Side-chain changes in a minibinder against an Imm26 family immunity protein

The target was an Imm26 family immunity protein from Pectobacteriaceae.

Target sequence: MVNEISVVKMDVSKKPKRPIKGDVFYFKTNKNEYLYGQVVLADLAVGPFKNTLLICIFDKKTMELQGEVSSNGCEFLVPPIITDESCWKNGYFFYLGNESFDEDVLDDFLFVNPLNNRAYDLSGNLYEGSREGKVVGERALCYFENVIKIIECKLNERFMPN

Starting binder sequence: MTYKEALKKAKKIKKMRKKIREKALSVIEHFKGFFEKPSEKVVDDFDMDDDSKIAVTILIQFGKESGGNIEEMIEMIKEEFK

This is the structural model for those sequences.
């Protein structure tokens, strides 16, 4: 559909460096809007996968690339995502800078295994309490195609005109 | 090679096959969406131990054969490493 929002794949002239904790990144839509995210952790283990990335995508769009972006006061566009470096390697995410992240927010993160609906905290411990008030993501590694699909689905939610 | 040495080697092989089975099931549990479009690049893209790399390599082939059907892949792993 011509009006659908997509995340633009751009040329990668050099092999990107592996993202590290605190890295702020940007991506661009076909509507020439910039969005931003941050690598919150870069050493997360999920099942057999080591040194995975926990990323947050901010609910903030700008018409021009910002030189600095802070997570302070920003809501998340989508639940936190566990991924690898494939969004950078495939030309979707680009390094912008490195900033601190308020790590107290991590205490509210849960990750649900979609196959058995069990919730785990960030340390990988089974969580059996109430999920209300928690920030709930999926406990699964998402390759770049899944990450981009999650973002695009959220961006394409439509307003009904009032 | 002595009889005792042969039995010890056979037990190591059996133990390794069980370990690969467990790793394969863990990959299926924790890796969303990969097996719908399996790619050999995944073996190189993720940081995982050697046994898990073996498991992913086998799962790529099983994904191609099953069209990414997770239930079929689980059964194929159980049959291959029973």
């Amino acid at each position: 559909m011509v009006n659908e929002i997509s995340v633009v794949k751009m040329d990668v002239s050099k092999k990107p460096k592996r993202p590290i904790k605190g890295d702020v990144f940007y991506f661009k839509t076909n509507k020439n809007e910039y969005l931003y995210g941050q690598v919150v952790l870069a050493d997360l283990a999920v099942g057999p996968f080591k040194n995975t990335l926990l990323i947050c995508i901010f609910d903030k769009k700008t018409m021009e690339l910002q030189g600095e972006v802070s997570s302070n006061g920003c809501e998340f566009l989508v639940p936190p995502i566990i991924t690898d470096e494939s969004c950078w390697k495939n030309g979707y995410f680009f390094y912008l800078g490195n900033e601190s992240f308020d790590e107290d927010v991590l205490d509210d993160f849960l990750f649900v295994n979609p196959l058995n609906n069990r919730a785990y905290d960030l340390s990988g411990n089974l969580y059996e309490g109430s999920r209300e008030g928690k920030v709930v993501g999926e406990r699964a590694l998402c390759y770049f195609e899944n990450v981009i699909k999650i973002i695009e689905c959220k961006l394409n939610e439509r307003f009904m005109p009032n | 090679m002595t009889y005792k040495e042969a039995l010890k080697k056979a037990k190591k092989i059996k133990k390794m096959r069980k370990k690969i089975r467990e790793k394969a099931l863990s990959v299926i549990e924790h890796f969303k969406g990969f097996f719908e479009k399996p790619s050999e690049k995944v073996v190189d893209d993720f940081d995982m131990d050697d046994d898990s790399k073996i498991a992913v390599t086998i799962l790529i082939q099983f994904g191609k054969e099953s069209g990414g059907n997770i239930e079929e892949m689980i059964e194929m792993i159980k049959e291959e490493f029973k």

Every structure and every effect on binding described here was a computer prediction, not a measurement.

Step 1. The binder changes F31E and F46L were together disfavored by the calculation. In the parent sequence, both loop phenylalanines lay against target F49, L141 and Y143, whereas the variant could not be placed reliably. Putting a charge on this hydrophobic patch while shrinking a second side chain probably spoiled the fit, although the two effects were not separated.

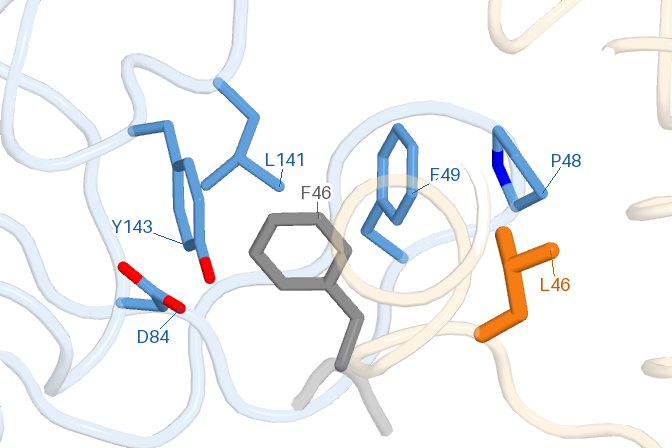
F46L overlaid on the parent pose, with the old side chain gray, the new one orange, and target P48, F49, D84, L141 and Y143 blue. Each close-up shows one of several predicted models, with close polar atoms joined by dashes; the text follows the consensus of the predictions, so the two can differ.

Step 2. D47L with D49N was expected to give a much weaker binder. Binder D47 had rested against target K50, sharing a backbone hydrogen bond with it, and had also hydrogen-bonded to target N51. Binder D49 only grazed K50. No dependable binding mode emerged, and one plausible reason is that leucine cannot replace aspartate's polar interactions.

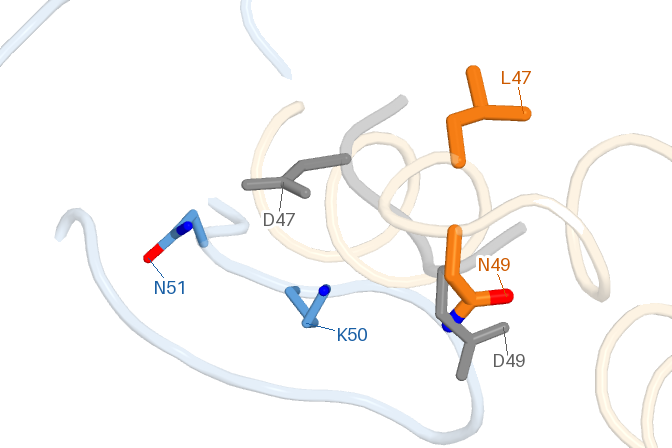
D47L and D49N overlaid on the parent pose beside target K50 and N51.

Step 3. A variant carrying F34E and V56F was far superior by the score and became the parent sequence. Neither original residue had touched the target consistently. The larger F56 reached from its helix to target F49, while binder H30 and M48 gained contact with target P48, and binder K32 added a backbone hydrogen bond with target Y143. These gains may have outweighed E34's proximity to the like-charged target E145 and the loss of two contacts, the hydrogen bond from binder D45 to target Y143 and the packing of binder F46 against target D84. Neither change was tested alone.

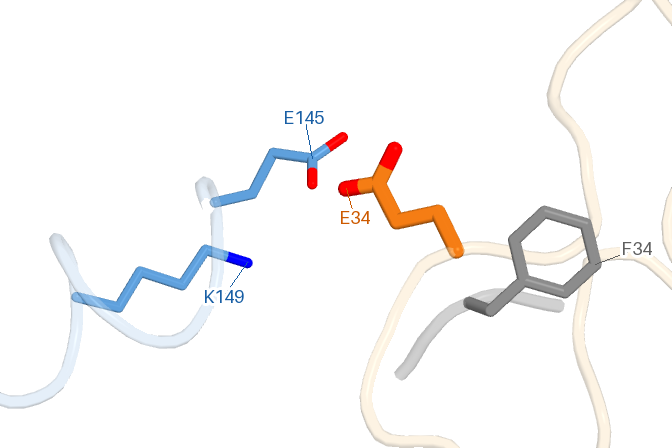
F34E with target E145 and K149.

Step 4. The calculation strongly disfavored G33N combined with D47Y. Binder G33 had only brushed target Y143 and N146, while D47 held target K50 and N51. The variant's position was uncertain. Losing glycine's backbone freedom or crowding the aspartate's site with a ring could each have been responsible.

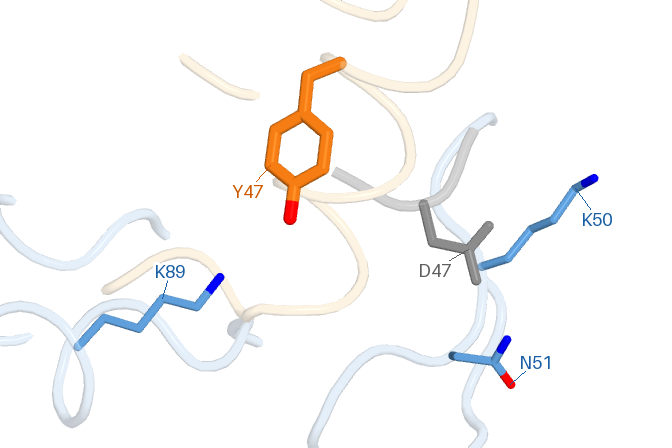
D47Y overlaid on the parent pose near target K50, N51 and K89.

Step 5. K32N and P38L were favored by the calculation, and both were carried forward. Binder N32 traded lysine's salt bridge with target E138 for hydrogen bonds to E138 and N146, keeping the backbone pairing with target L141 and Y143. Binder L38 settled against Y143, where proline had made no lasting contact. Either the short polar side chain or the added hydrophobic contact could have helped.

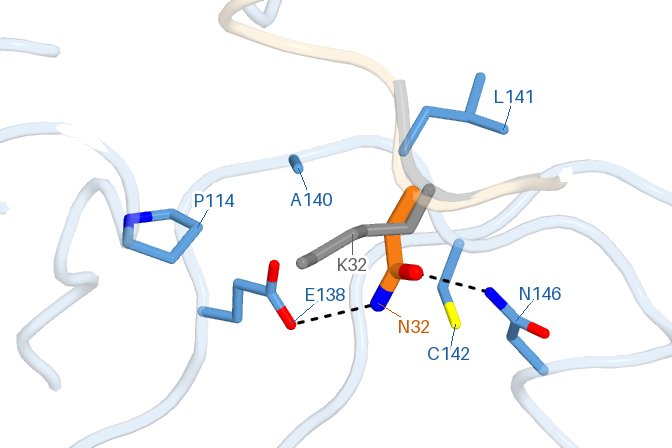
K32N among target P114, E138, A140, L141, C142 and N146.

Step 6. On its own, D47W was far inferior by the score. The parent's contacts with target K50 and N51 gave way to a complex that could not be modelled with confidence. This change isolated position 47 and suggested that a small, acidic side chain suited that polar target loop much better than a bulky hydrophobic one.

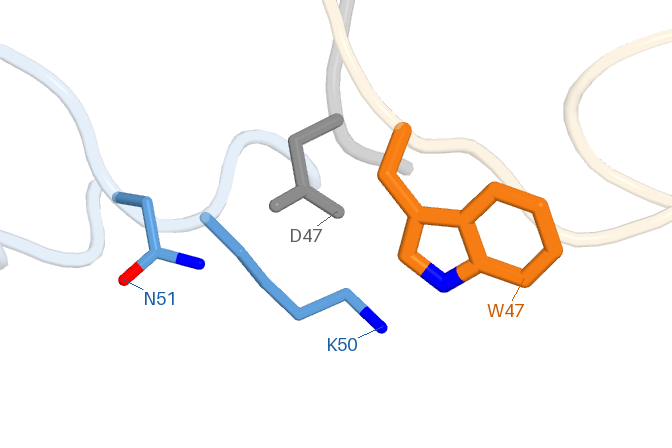
D47W overlaid on the parent pose next to target K50 and N51.

Step 7. N32Y was expected to weaken binding greatly. The asparagine had hydrogen-bonded to target E138 and N146 while its backbone paired with target L141 and Y143. With tyrosine, no reliable arrangement was found. A broad, rigid ring perhaps could not fit without disturbing that backbone pairing.

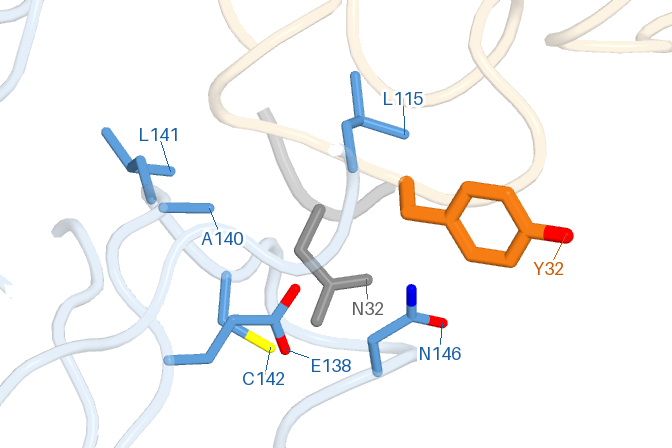
N32Y overlaid on the parent pose among target L115, E138, A140, L141, C142 and N146.

Step 8. Pairing V42L with F46H was heavily disfavored by the calculation. Binder H46 kept none of phenylalanine's steady contacts with target F49, L141 and Y143, and L42 lost valine's slight touch on Y143. Binder M48 also left target P48. Histidine was probably too polar for the hydrophobic patch, though V42L may have contributed.

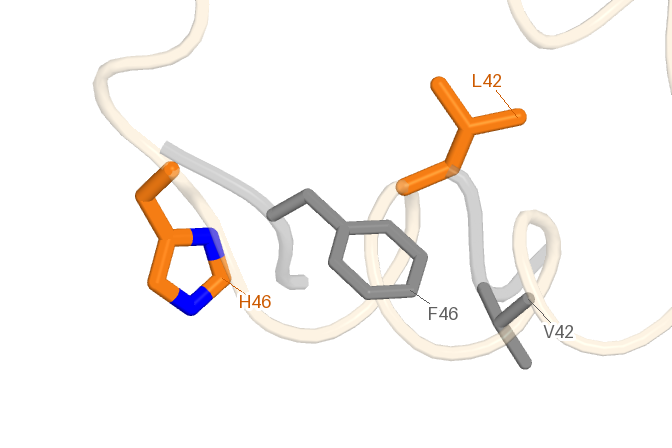
F46H and V42L, with the parent overlaid on the variant's pose and no target residue near enough to draw.

Step 9. I28L plus F31G gave a design far inferior by the score, with no trustworthy placement on the target. Binder I28 had scarcely reached target L115, but F31 had covered target F49, L141 and Y143. Glycine removes the ring and loosens the backbone, which made F31G the likelier cause.

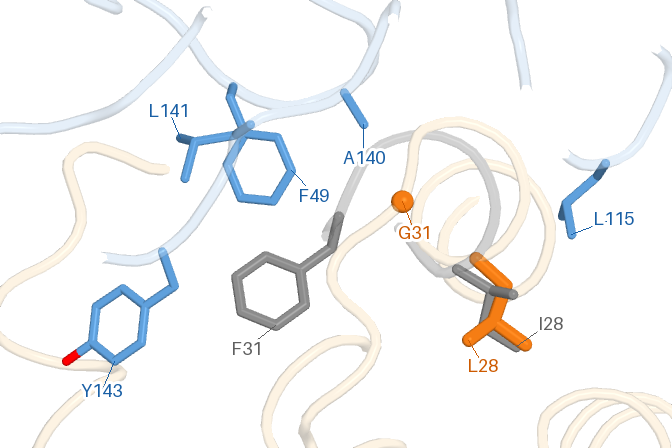
F31G and I28L overlaid on the parent pose with target F49, L115, A140, L141 and Y143.

Step 10. I13S was superior by the score and entered the parent sequence. Neither isoleucine nor serine at this loop position made steady contact with the target. Elsewhere, binder N32 lost its packing and its backbone hydrogen bond with target N146. The contacts did not explain the gain.

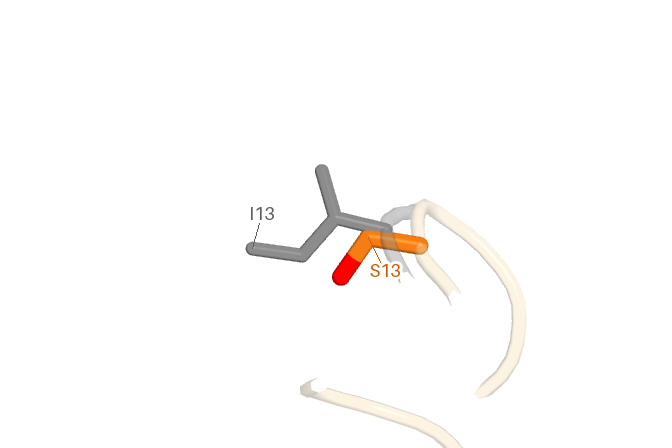
I13S, with no target residue near enough to draw.

Step 11. With H30N and F81L, the design was expected to be a much weaker binder. Binder H30 had lain along target V46 to F49 and hydrogen-bonded to target R139 and the L141 backbone. N30 instead met target D84, and binder V27, E29 and M48 lost packing contacts, suggesting that the binder had shifted. Binder position 81 made no steady contact in either form, so the lost histidine was the more probable cause.

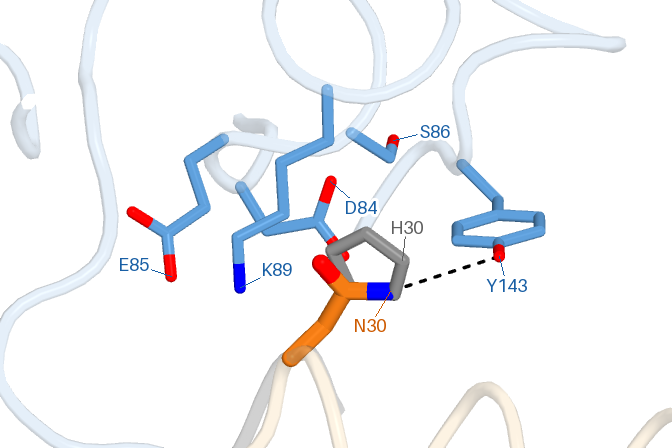
H30N, with the parent overlaid on the variant's pose, near target D84, E85, S86, K89 and Y143.

Step 12. N32R was about level with the parent sequence by the score and was not kept. Arginine replaced the hydrogen bonds to target E138 and N146 with a salt bridge to E138 and added contact with target P114 and A140. The backbone pairing with target L141 and Y143 survived, so a long but flexible side chain seemed an even exchange.

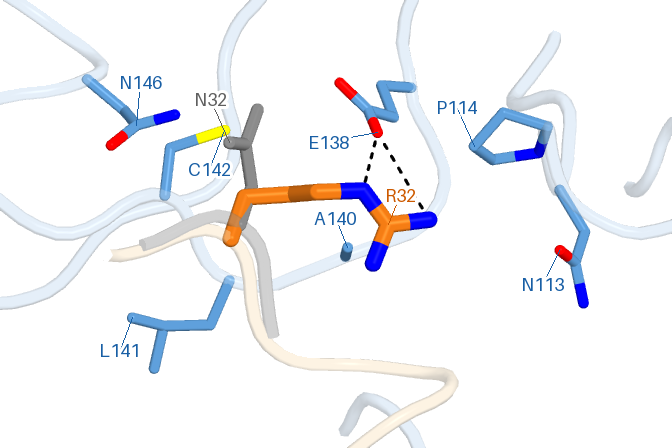
N32R among target N113, P114, E138, A140, L141, C142 and N146.

Step 13. The calculation neither favored nor disfavored E29H with E34D, and the parent sequence stayed. Binder H29 still touched target L115 and made a backbone hydrogen bond to target N113. Binder E34 by now formed a salt bridge with target K149, which the shorter D34 preserved, though close to the like-charged target E145. Both replacements appeared to do much the same jobs as before.

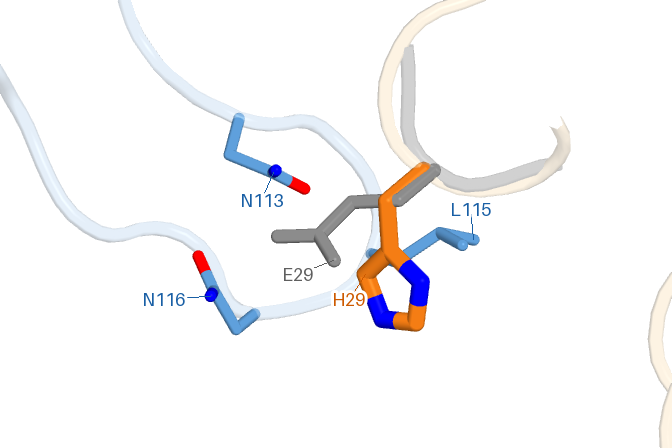
E29H beside target N113, L115 and N116.

Step 14. S26E left predicted binding essentially unchanged and was not adopted. Serine had only skimmed target G47 and P48, whereas the longer glutamate lay against both. Neither offers a charged partner, which may be why the extra contact brought no benefit.

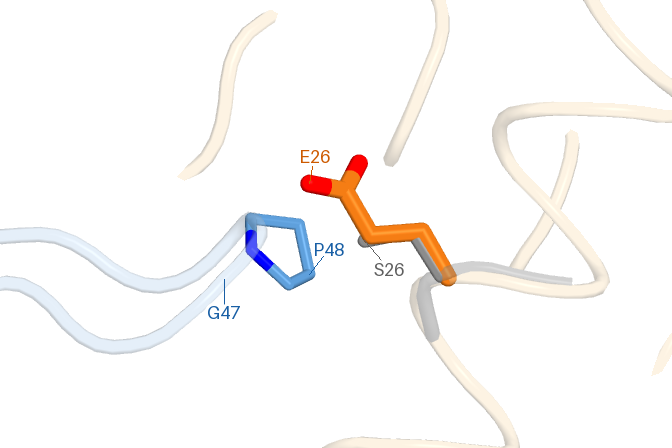
S26E with target G47 and P48.

Step 15. By the score, E29V was comparable to the parent sequence, which was retained. Valine kept the contact with target L115 but gave up glutamate's hydrogen bond and packing with target N113. That hydrogen bond therefore seemed dispensable.

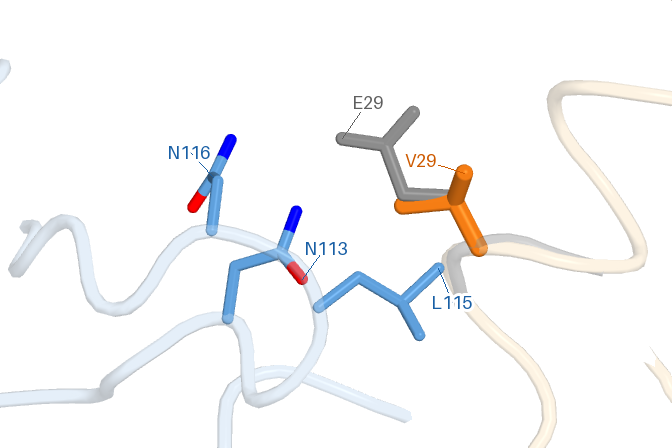
E29V near target N113, L115 and N116.

Step 16. N32L together with F46W was disfavored by the calculation. Binder L32 kept the backbone pairing and added contact with target P114 and A140, but its side chain could not hydrogen-bond to target E138 or N146. Binder W46 stayed on target F49 and Y143 and hydrogen-bonded to target D84, but lost L141. Although binder V42 also gained contact with Y143, the losses at one or both changed positions apparently mattered more.

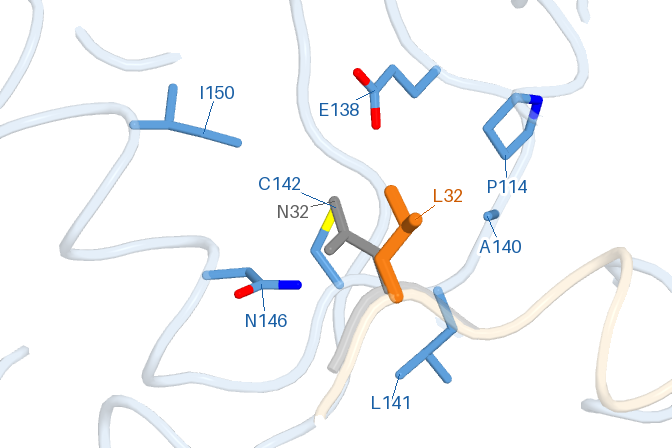
N32L among target P114, E138, A140, L141, C142, N146 and I150.

Step 17. H30N, this time with S52I, was far inferior by the score. The variant had no well-defined binding mode. Binder S52 had made only glancing contact with target P48, whereas H30 had linked the target's V46 to F49 loop with R139 and L141. A second large drop with a different companion change pointed to the histidine, without isolating it.

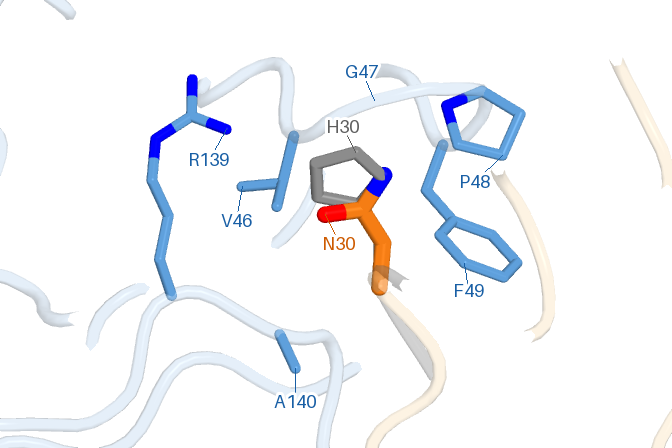
H30N overlaid on the parent pose with target V46, G47, P48, F49, R139 and A140.

Step 18. The variant with D45S and F56L was expected to bind about as well as the parent sequence and was not kept. Binder position 45 remained at the fringe of target K89. L56 no longer reached target F49, and binder F46 lost contact with target L141. The contacts did not explain why this cost so little, and the result cautioned against crediting step 3 to F56 alone.

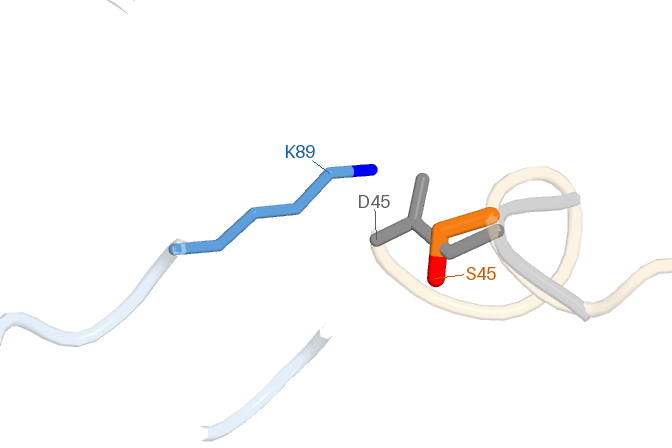
D45S beside target K89.

The best design came from step 10. It carried I13S, K32N, F34E, P38L and V56F, and was far superior to the start by the score.

Final binder sequence: MTYKEALKKAKKSKKMRKKIREKALSVIEHFNGEFEKLSEKVVDDFDMDDDSKIAFTILIQFGKESGGNIEEMIEMIKEEFK

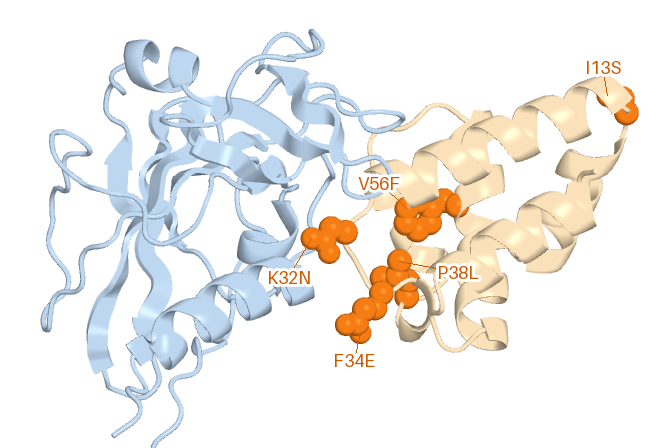
The final complex, with the target pale blue, the binder pale orange, and side chains that differ from the start as orange spheres.

The predictions favored a binder that covered target F49, L141 and Y143 with phenylalanines at positions 31 and 46, flanked by hydrophobic L38, M48 and F56, of which F56 appeared replaceable. They also favored histidine at 30, bridging two target loops, and aspartate at 47, beside target K50 and N51. Binder position 32 did best with asparagine or arginine, polar side chains that engaged target E138 while the backbone paired with L141 and Y143. Either acidic residue at 34 could pair with target K149, and binder positions 26, 29 and 45 tolerated the changes tried. The designs to avoid, by these predictions, were those with a hydrophobic or aromatic residue at 47, tyrosine at 32, or the tested replacements of H30, F31 and F46, although those three were only ever changed alongside another residue.